# Nanobody design against the lipid II isoglutaminyl synthase subunit GatD

Target, GatD from Actinomycetota: MTVTFLHLFPQQLGLNGETGNLDCLVKRLQWSGIEARVVVFDGSSSIPENIDAVFIGSGTLAGALEALERLGDQQGRLRELASEGVPFFALGLGWEILGESIQLLDGKLITGSGIFPSRSVRTKERASAECFGFDDFDNLTTGYANHSAEIELFEGVHPLIQLKAGFGNSSMSFAGLRPSEGLIAGNLMASRLNGPLLPLNPHLADQFLDLVSKKSRFSYRQESKEAEKADSYATRARIELSQRLAR

Starting nanobody, numbered sequentially along the chain: QVQLVESVGGLVQPGDSLRLSCAASGPTFRIKSMAWFRQVPGKEREFVSHIGEELNERYADSVEGRFTISRDSAKRTVYLQMNTLAPEDTAAYYCAAKIKSYLPYRDPESYDSWGQGTLVTVSS

Predicted starting complex, target first:
Amino acid sequence: MTVTFLHLFPQQLGLNGETGNLDCLVKRLQWSGIEARVVVFDGSSSIPENIDAVFIGSGTLAGALEALERLGDQQGRLRELASEGVPFFALGLGWEILGESIQLLDGKLITGSGIFPSRSVRTKERASAECFGFDDFDNLTTGYANHSAEIELFEGVHPLIQLKAGFGNSSMSFAGLRPSEGLIAGNLMASRLNGPLLPLNPHLADQFLDLVSKKSRFSYRQESKEAEKADSYATRARIELSQRLAR
Amino acid sequence: QVQLVESVGGLVQPGDSLRLSCAASGPTFRIKSMAWFRQVPGKEREFVSHIGEELNERYADSVEGRFTISRDSAKRTVYLQMNTLAPEDTAAYYCAAKIKSYLPYRDPESYDSWGQGTLVTVSS
């Protein structure tokens, strides 16, 4: 079994996600004895058949809007993959263009691909901070926020992380509300945290690979010595960051 | 492959305290979190407490404020300090270890390894 990742627009959306995050997913499969390959989509050809997972990273607003234009009629194919349960991992502006819409600073509304149940409003102010919180399984999750958008999740859609410190989906707070970050819905996972996200939070990588394994019907069990070493370093880093922020 | 051995439980009076320990052996580096469950004969296993790799503690509502879970720095032993024990706390207590960080910690089916159980009896 060879697991095939579709990597969307690495040139336009590759600065924050491609080297660290996708490599993490591929290496964790390889460490567990599963072959993996990456197929790049840059808009010059159709999306091939037999895609097991879709990955899209972050970049600049200009790069993201170019990527969305280059998707063109292939957005329908991506919606089909998502509707069939193919897992998607989306980061930053890659997440935003696959949502319902992006509202620009001048008020113009850009229609997204409509895959992720969220909508984005660009902001003049930049949210920049170290962050920590916990996922639904009570794993400490950390990273760095650096973005200029508010993201609204649709009603009933669950965030990926409940934050204790830093900036998440919305910088606006209401009495009694806790900040939240990212999105998880069915086989869709998204976040704007950097670090890079997945090497720093390998539990998120394993969660995603579990979704892939169930959809593509293979067994995924991470018990390698390579993962043991990587996870030990990541755990120490997350604990150190959270302790520093909690003071 | 991970093996778990609980300390001996006991018979105590209402209001007493008791401390349970659970030692892990084997490939303990695989453990992502540990938990205590309890079971009264004829009933399903009930979640009691959970401690994550990052030392985040969680409790069932029925024991919160009375029970405390902790884990040593080597993450090879987990403890359950049970204070203000009442007759309804009478059960077999099981230590459990979870290898898959992406499974719900309150669900017994999320756990890959279990101890043999130890009986705690709170007399009336």
């Amino acid at each position: 079994m060879t697991v095939t990742f579709l990597h969307l627009f690495p040139q336009q959306l590759g600065l924050n996600g491609e080297t660290g995050n996708l490599d993490c997913l591929v290496k964790r499969l390889q460490w567990s004895g599963i072959e993996a390959r990456v197929v790049v989509f840059d808009g010059s050809s159709s999306i091939p058949e037999n895609i097991d997972a879709v990955f899209i990273g972050s970049g600049t607003l200009a790069g993201a809007l170019e990527a969305l234009e280059r998707l063109g009629d292939q957005q329908g194919r991506l919606r089909e993959l998502a509707s069939e349960g193919v897992p998607f991992f989306a980061l930053g502006l890659g997440w935003e263009i696959l949502g319902e819409s992006i509202q620009l600073l001048d008020g113009k509304l850009i229609t997204g691909s409509g895959i992720f149940p969220s909508r984005s409003v660009r902001t003049k102010e930049r949210a920049s901070a170290e962050c920590f919180g916990f996922d639904d399984f009570d794993n400490l999750t950390t990273g760095y926020a650096n973005h200029s958008a508010e993201i609204e999740l649709f009603e009933g859609v669950h965030p990926l992380i409940q934050l204790k410190a830093g900036f998440g989906n919305s910088s606006m707070s209401f009495a009694g509300l806790r900040p939240s970050e990212g999105l998880i819905a069915g086989n869709l996972m998204a976040s704007r945290l950097n670090g890079p996200l997945l090497p720093l939070n390998p539990h998120l990588a394993d969660q995603f690979l579990d979704l892939v394994s169930k959809k593509s019907r293979f067994s995924y069990r991470q018990e390698s010595k390579e993962a043991e070493k990587a996870d030990s370093y990541a755990t120490r880093a997350r604990i150190e960051l959270s302790q520093r922020l909690a003071r | 492959q991970v093996q778990l051995v609980e300390s001996v439980g006991g018979l105590v009076q209402p209001g007493d305290s008791l401390r349970l320990s659970c030692a892990a052996s084997g490939p303990t580096f695989r453990i992502k979190s540990m938990a205590w469950f309890r079971q009264v004969p004829g009933k399903e296993r009930e979640f009691v407490s959970h401690i994550g790799e990052e030392l985040n503690e969680r409790y069932a509502d029925s024991v919160e404020g009375r029970f405390t879970i902790s884990r040593d720095s080597a993450k090879r032993t987990v403890y359950l300090q049970m204070n203000t024990l009442a007759p309804e706390d009478t059960a077999a207590y099981y230590c459990a270890a979870k290898i898959k960080s992406y499974l719900p910690y309150r669900d017994p089916e999320s756990y890959d390894s279990w101890g043999q159980g130890t009986l705690v009896t709170v007399s009336s």

Every structure and binding outcome here is computed rather than measured.

## Round 1

Two CDR3 swaps, Y to Q at position 102 and P to R at position 104, rank far below the starting design. Originally, Y102 lies against target F137, D206, Q207 and D210, and P104 also meets F137. The variant cannot be placed reliably on the target. Losing either ring could be responsible, and the starting design remains the reference.

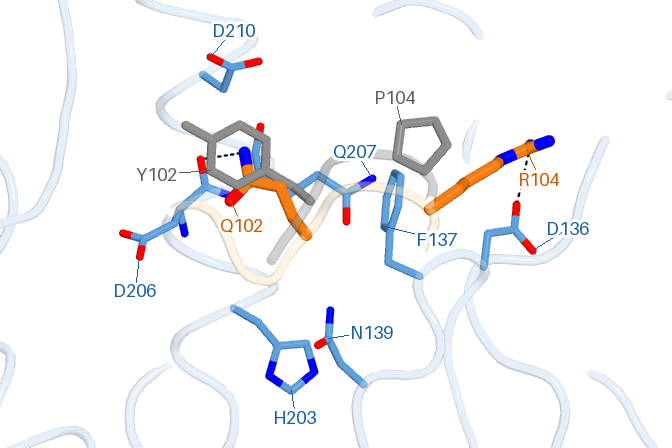
Y to Q at 102 and P to R at 104 near target F137, D206, Q207 and D210, with old side chains gray, new ones orange and target residues blue. Each close-up shows one of several predicted models, with close polar atoms joined by dashes; the text follows the consensus of the predictions, so the two can differ.

## Round 2

Swapping F to Y at position 29 and I to Y at position 99 is predicted to be beneficial. In CDR1, either ring at 29 rests on target E228. In CDR3, neither residue at 99 holds a steady target contact. The contacts leave the gain unexplained, and both swaps enter the reference.

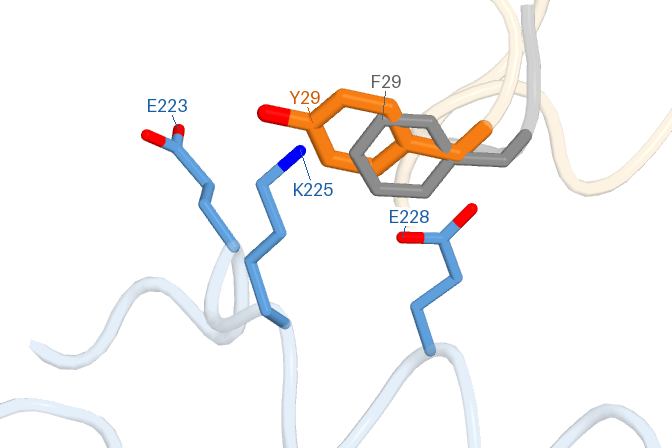
F to Y at 29, with target E223, K225 and E228.

## Round 3

With L to F at position 103, the design ranks lower. Both side chains only graze target F137, so the larger ring adds bulk to CDR3 without adding interface. L103 stays.

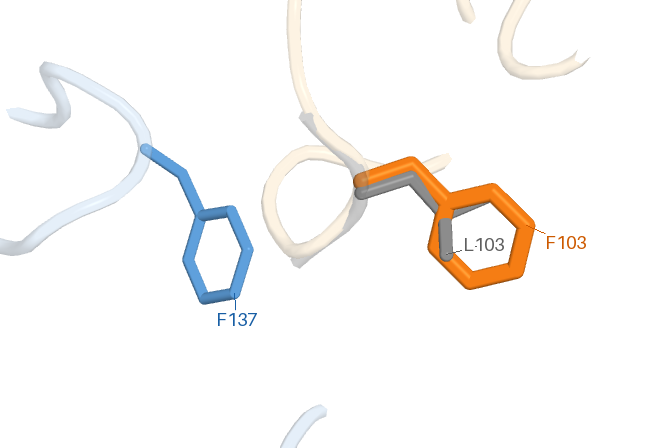
L to F at 103, beside target F137.

## Round 4

R to L at position 58, in CDR2, makes the nanobody much less likely to bind, by the model. Leucine still touches target D138 but cannot keep arginine's salt bridge to it. Binder H50 gains a hydrogen bond to D138, while N56 loses one to its backbone, Y105 leaves D138 and Y102 leaves target F137. The charge pair probably anchors this whole patch, and R58 is retained.

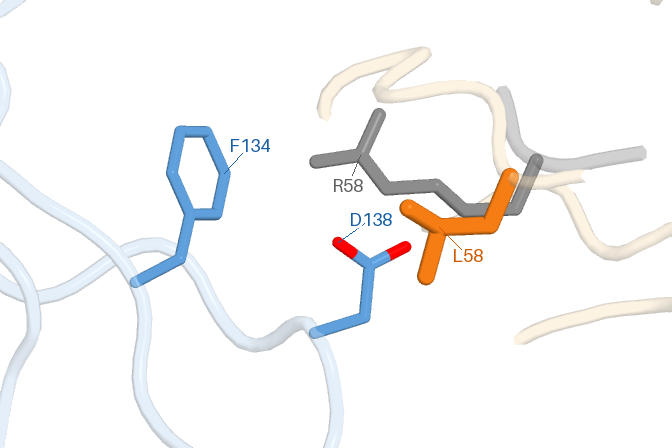
R to L at 58, with target F134 and D138.

## Round 5

The CDR2 swap E to D at position 54 is predicted to be neutral. Glutamate touches target L140 and I239 and forms a salt bridge with R238. The shorter aspartate keeps only L140, adding a hydrogen bond to its backbone. The trade appears even, and the reference is unchanged.

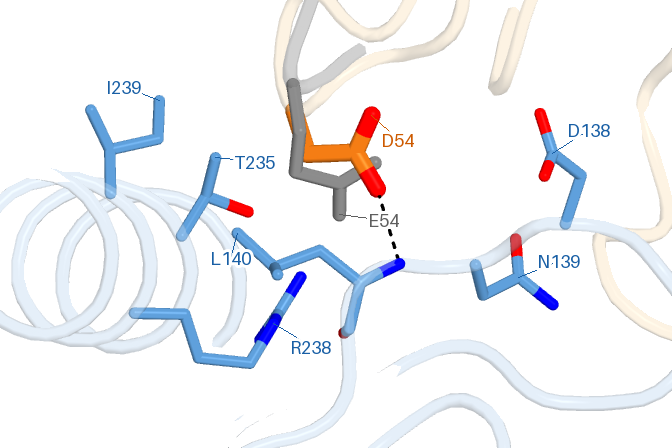
E to D at 54, with target L140, R238 and I239.

## Round 6

L to V at position 103 ranks higher and is carried forward. Valine, like leucine, only brushes target F137, and binder E53 loses contact with target T235, so the contacts offer no explanation. A compact, beta-branched residue may support the loop's shape better.

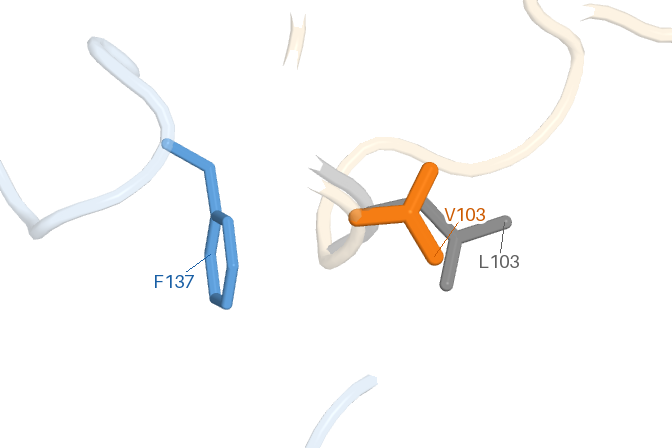
L to V at 103, beside target F137.

## Round 7

Together, Y to N at position 29 and K to H at position 32 rank level with the reference. Asparagine gives up the ring's packing against target E228 and only skims it and E223. Lysine, marginally in touch with target D231 in this reference, gives way to a histidine hydrogen-bonded to target N139. These CDR1 effects may cancel, and neither swap is kept.

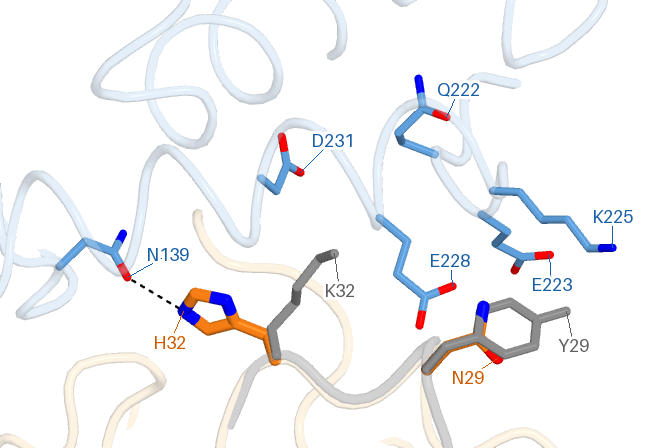
Y to N at 29 and K to H at 32, with target N139, E223, E228 and D231.

## Round 8

Reverting Y to F at position 29 leaves the ranking about the same. Both rings sit against target E228, so the hydroxyl seems dispensable. This points to Y99 as the likelier source of the gain in round 2. The reference keeps Y29.

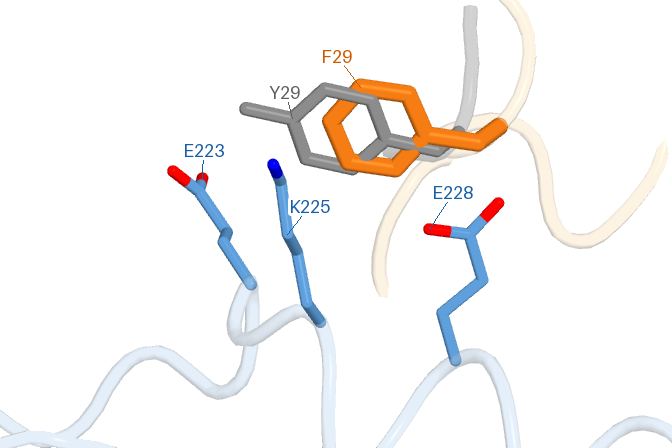
Y to F at 29, with target E223, K225 and E228.

## Round 9

For V to G at position 103, the prediction is strongly deleterious. The faint contact with target F137 persists, binder S101 reaches target H203, and Y102 gains a hydrogen bond to target D210. Those contacts do not account for the drop. Glycine may make CDR3 too flexible, and V103 stays.

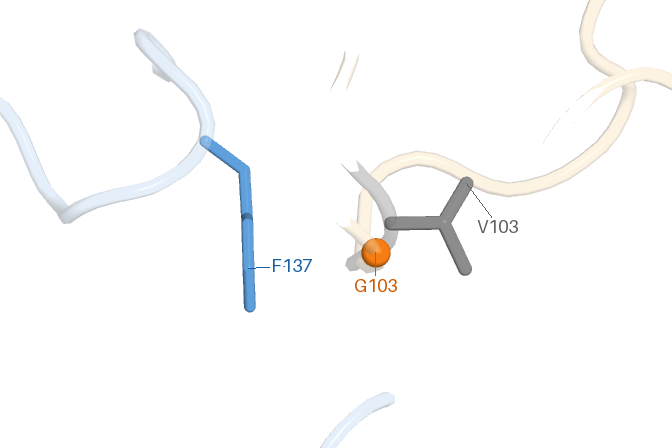
V to G at 103, beside target F137.

## Round 10

Y to F at position 102 ranks lower. Phenylalanine meets the same target residues as tyrosine: F137, D206, Q207 and D210. The hydroxyl plausibly suits this largely polar, acidic pocket, although no specific lost bond shows it. Y102 is retained.

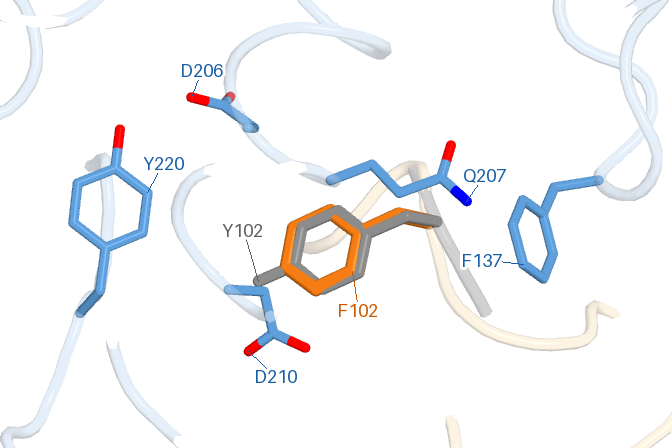
Y to F at 102, with target F137, D206, Q207 and D210.

## Round 11

By the model, S to R at position 101 leaves the design about as likely to bind. This CDR3 residue keeps its backbone hydrogen bond to target N139, and arginine adds contact with H203 and a salt bridge to D231. It also brings positive charge near target R28 and R238, which may offset those gains. The swap is dropped.

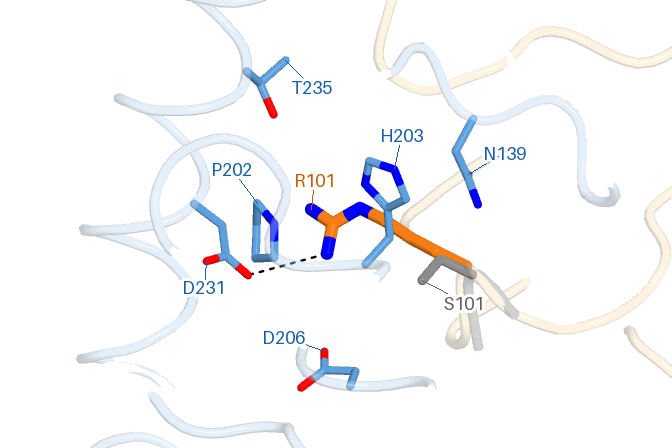
S to R at 101, with target N139, H203 and D231.

## Round 12

E to D at position 54, now in a reference carrying V103, is predicted to be beneficial. Aspartate again exchanges target I239 and R238 for a hydrogen bond to the L140 backbone. Binder E53 regains target T235, while N56 loses its bond to the target D138 backbone. The same swap was neutral in round 5, so its advantage may depend on context or on variation between predictions. D54 joins the reference.

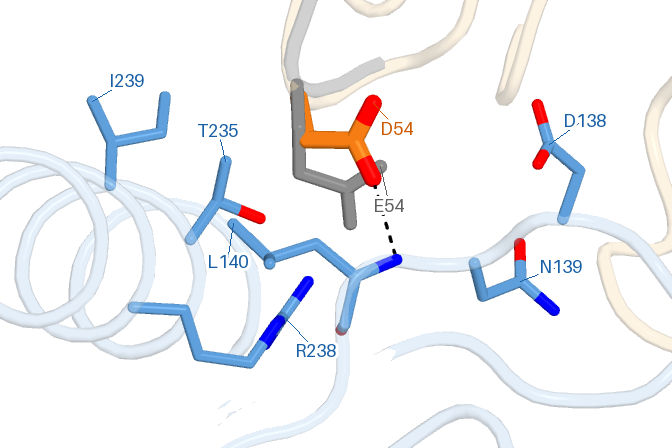
E to D at 54, with target L140, T235, R238 and I239.

## Round 13

Combining R to H at position 58 with Y to K at position 102 ranks far lower, and no dependable bound arrangement emerges. The swaps remove both the arginine paired with target D138 and the ring against target F137. Lysine might seem suited to nearby D206 and D210, but the pair cannot show its separate effect. Both are discarded.

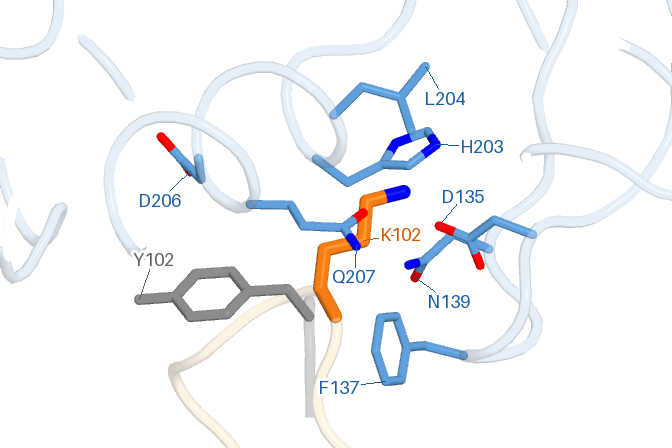
Y to K at 102, with the variant laid onto the earlier design's pose near target F137, D206 and Q207.

## Round 14

The model finds binding much less likely after K to G at position 32. In this reference, lysine forms a salt bridge with target D231, whereas glycine makes no lasting contact. Binder Y29 also loses target K225, and E53 loses T235. Since histidine was tolerated in round 7's pair, the loss of a polar side chain or a looser CDR1 may matter more than charge alone. K32 stays.

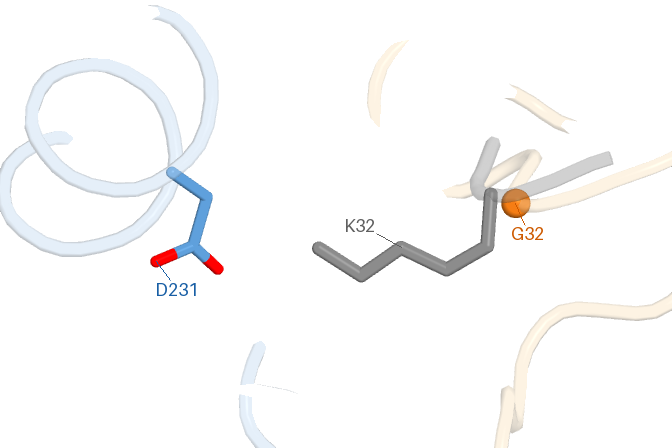
K to G at 32, with target D231.

## Round 15

Swapping S to Y at position 101 ranks higher and gives a new reference. The backbone hydrogen bond to target N139 remains, the ring settles against N139, H203 and D206, and the side chain hydrogen-bonds to D231. Tyrosine seems to fill the space arginine reached without its charge repulsion. Elsewhere, binder Y29 gains target E223, K32 and N56 bond to the backbones of target Q222 and D138, respectively, and E53 leaves T235.

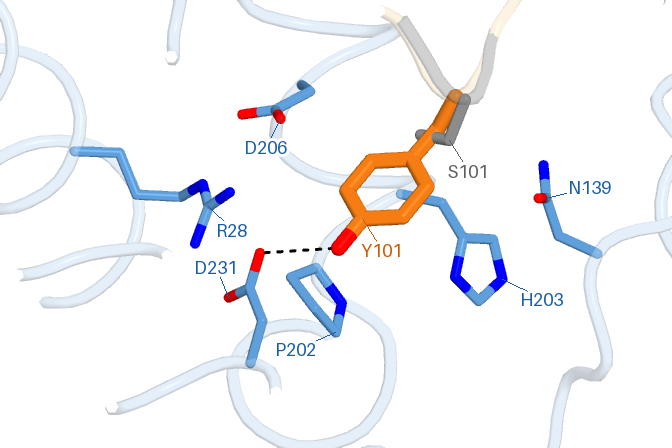
S to Y at 101, with target N139, H203, D206 and D231.

## Round 16

A strongly deleterious prediction follows Y to P at position 102. The model finds no convincing placement for the binder. Proline cannot span target F137, D206, Q207 and D210 as tyrosine does, and it may also distort the CDR3 backbone. The reference keeps Y102.

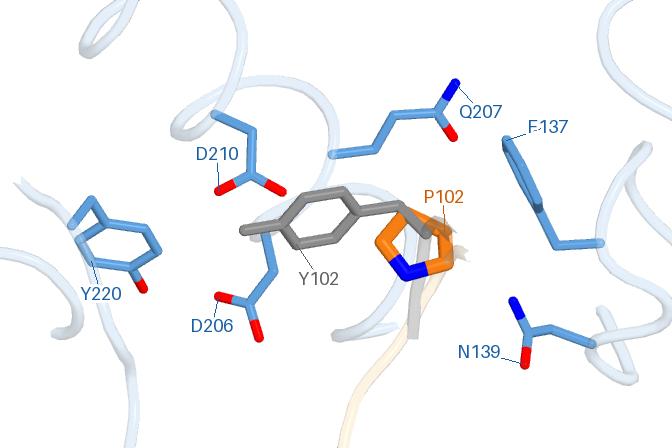
Y to P at 102, with target F137, D206, Q207 and D210.

## Round 17

Y to T at position 29 with V to W at position 103 ranks far lower. Threonine hydrogen-bonds to target E228 but loses the ring's broad contact with E223, S224, K225 and E228. Tryptophan, for all its size, hardly meets target F137. Binder K32 and N56 lose their bonds to the target backbone, and L55 leaves target I239, though E53 regains T235. Either swap could be responsible, and neither is kept.

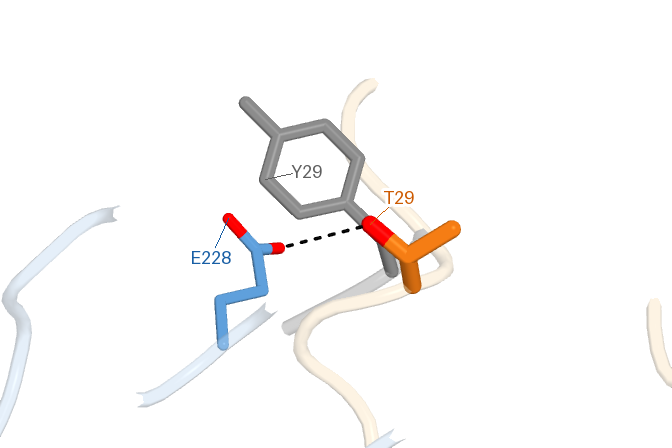
Y to T at 29, with the old binder laid onto the new pose beside target E228.

## The final design

The best design is the reference from round 15: QVQLVESVGGLVQPGDSLRLSCAASGPTYRIKSMAWFRQVPGKEREFVSHIGEDLNERYADSVEGRFTISRDSAKRTVYLQMNTLAPEDTAAYYCAAKYKYYVPYRDPESYDSWGQGTLVTVSS

It carries Y29, D54, Y99, Y101 and V103, ranks far above the start and has a confidently predicted interface, in which Y99 now touches target E223.

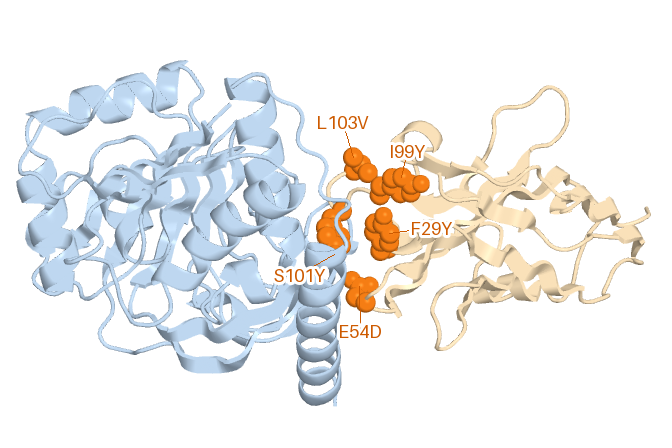
The final complex, with the target pale blue, the binder pale orange and side chains that differ from the start as orange spheres.

## What this target wants

The predictions favor a nanobody that combines aromatic packing with polar contacts on this largely acidic surface. In CDR3, they favor tyrosine at 102 against target F137, D206, Q207 and D210, and tyrosine at 101 reaching N139, H203 and D231. Position 103 does best with compact valine, despite making little contact. Y99 probably helps, and P104 borders target F137, though it was never changed alone.

In CDR2, the favored arrangement has R58 paired with target D138, supported by N56, and an acid at 54, with a tentative preference for aspartate against the target L140 backbone. In CDR1, either F or Y suits position 29 against target E228, R30 pairs with target E223, and 32 appears to need a polar side chain such as lysine.

The predictions argue against replacing Y102, even with phenylalanine, removing the charge at 58, placing glycine at 32 or 103, or putting a large aromatic residue at 103.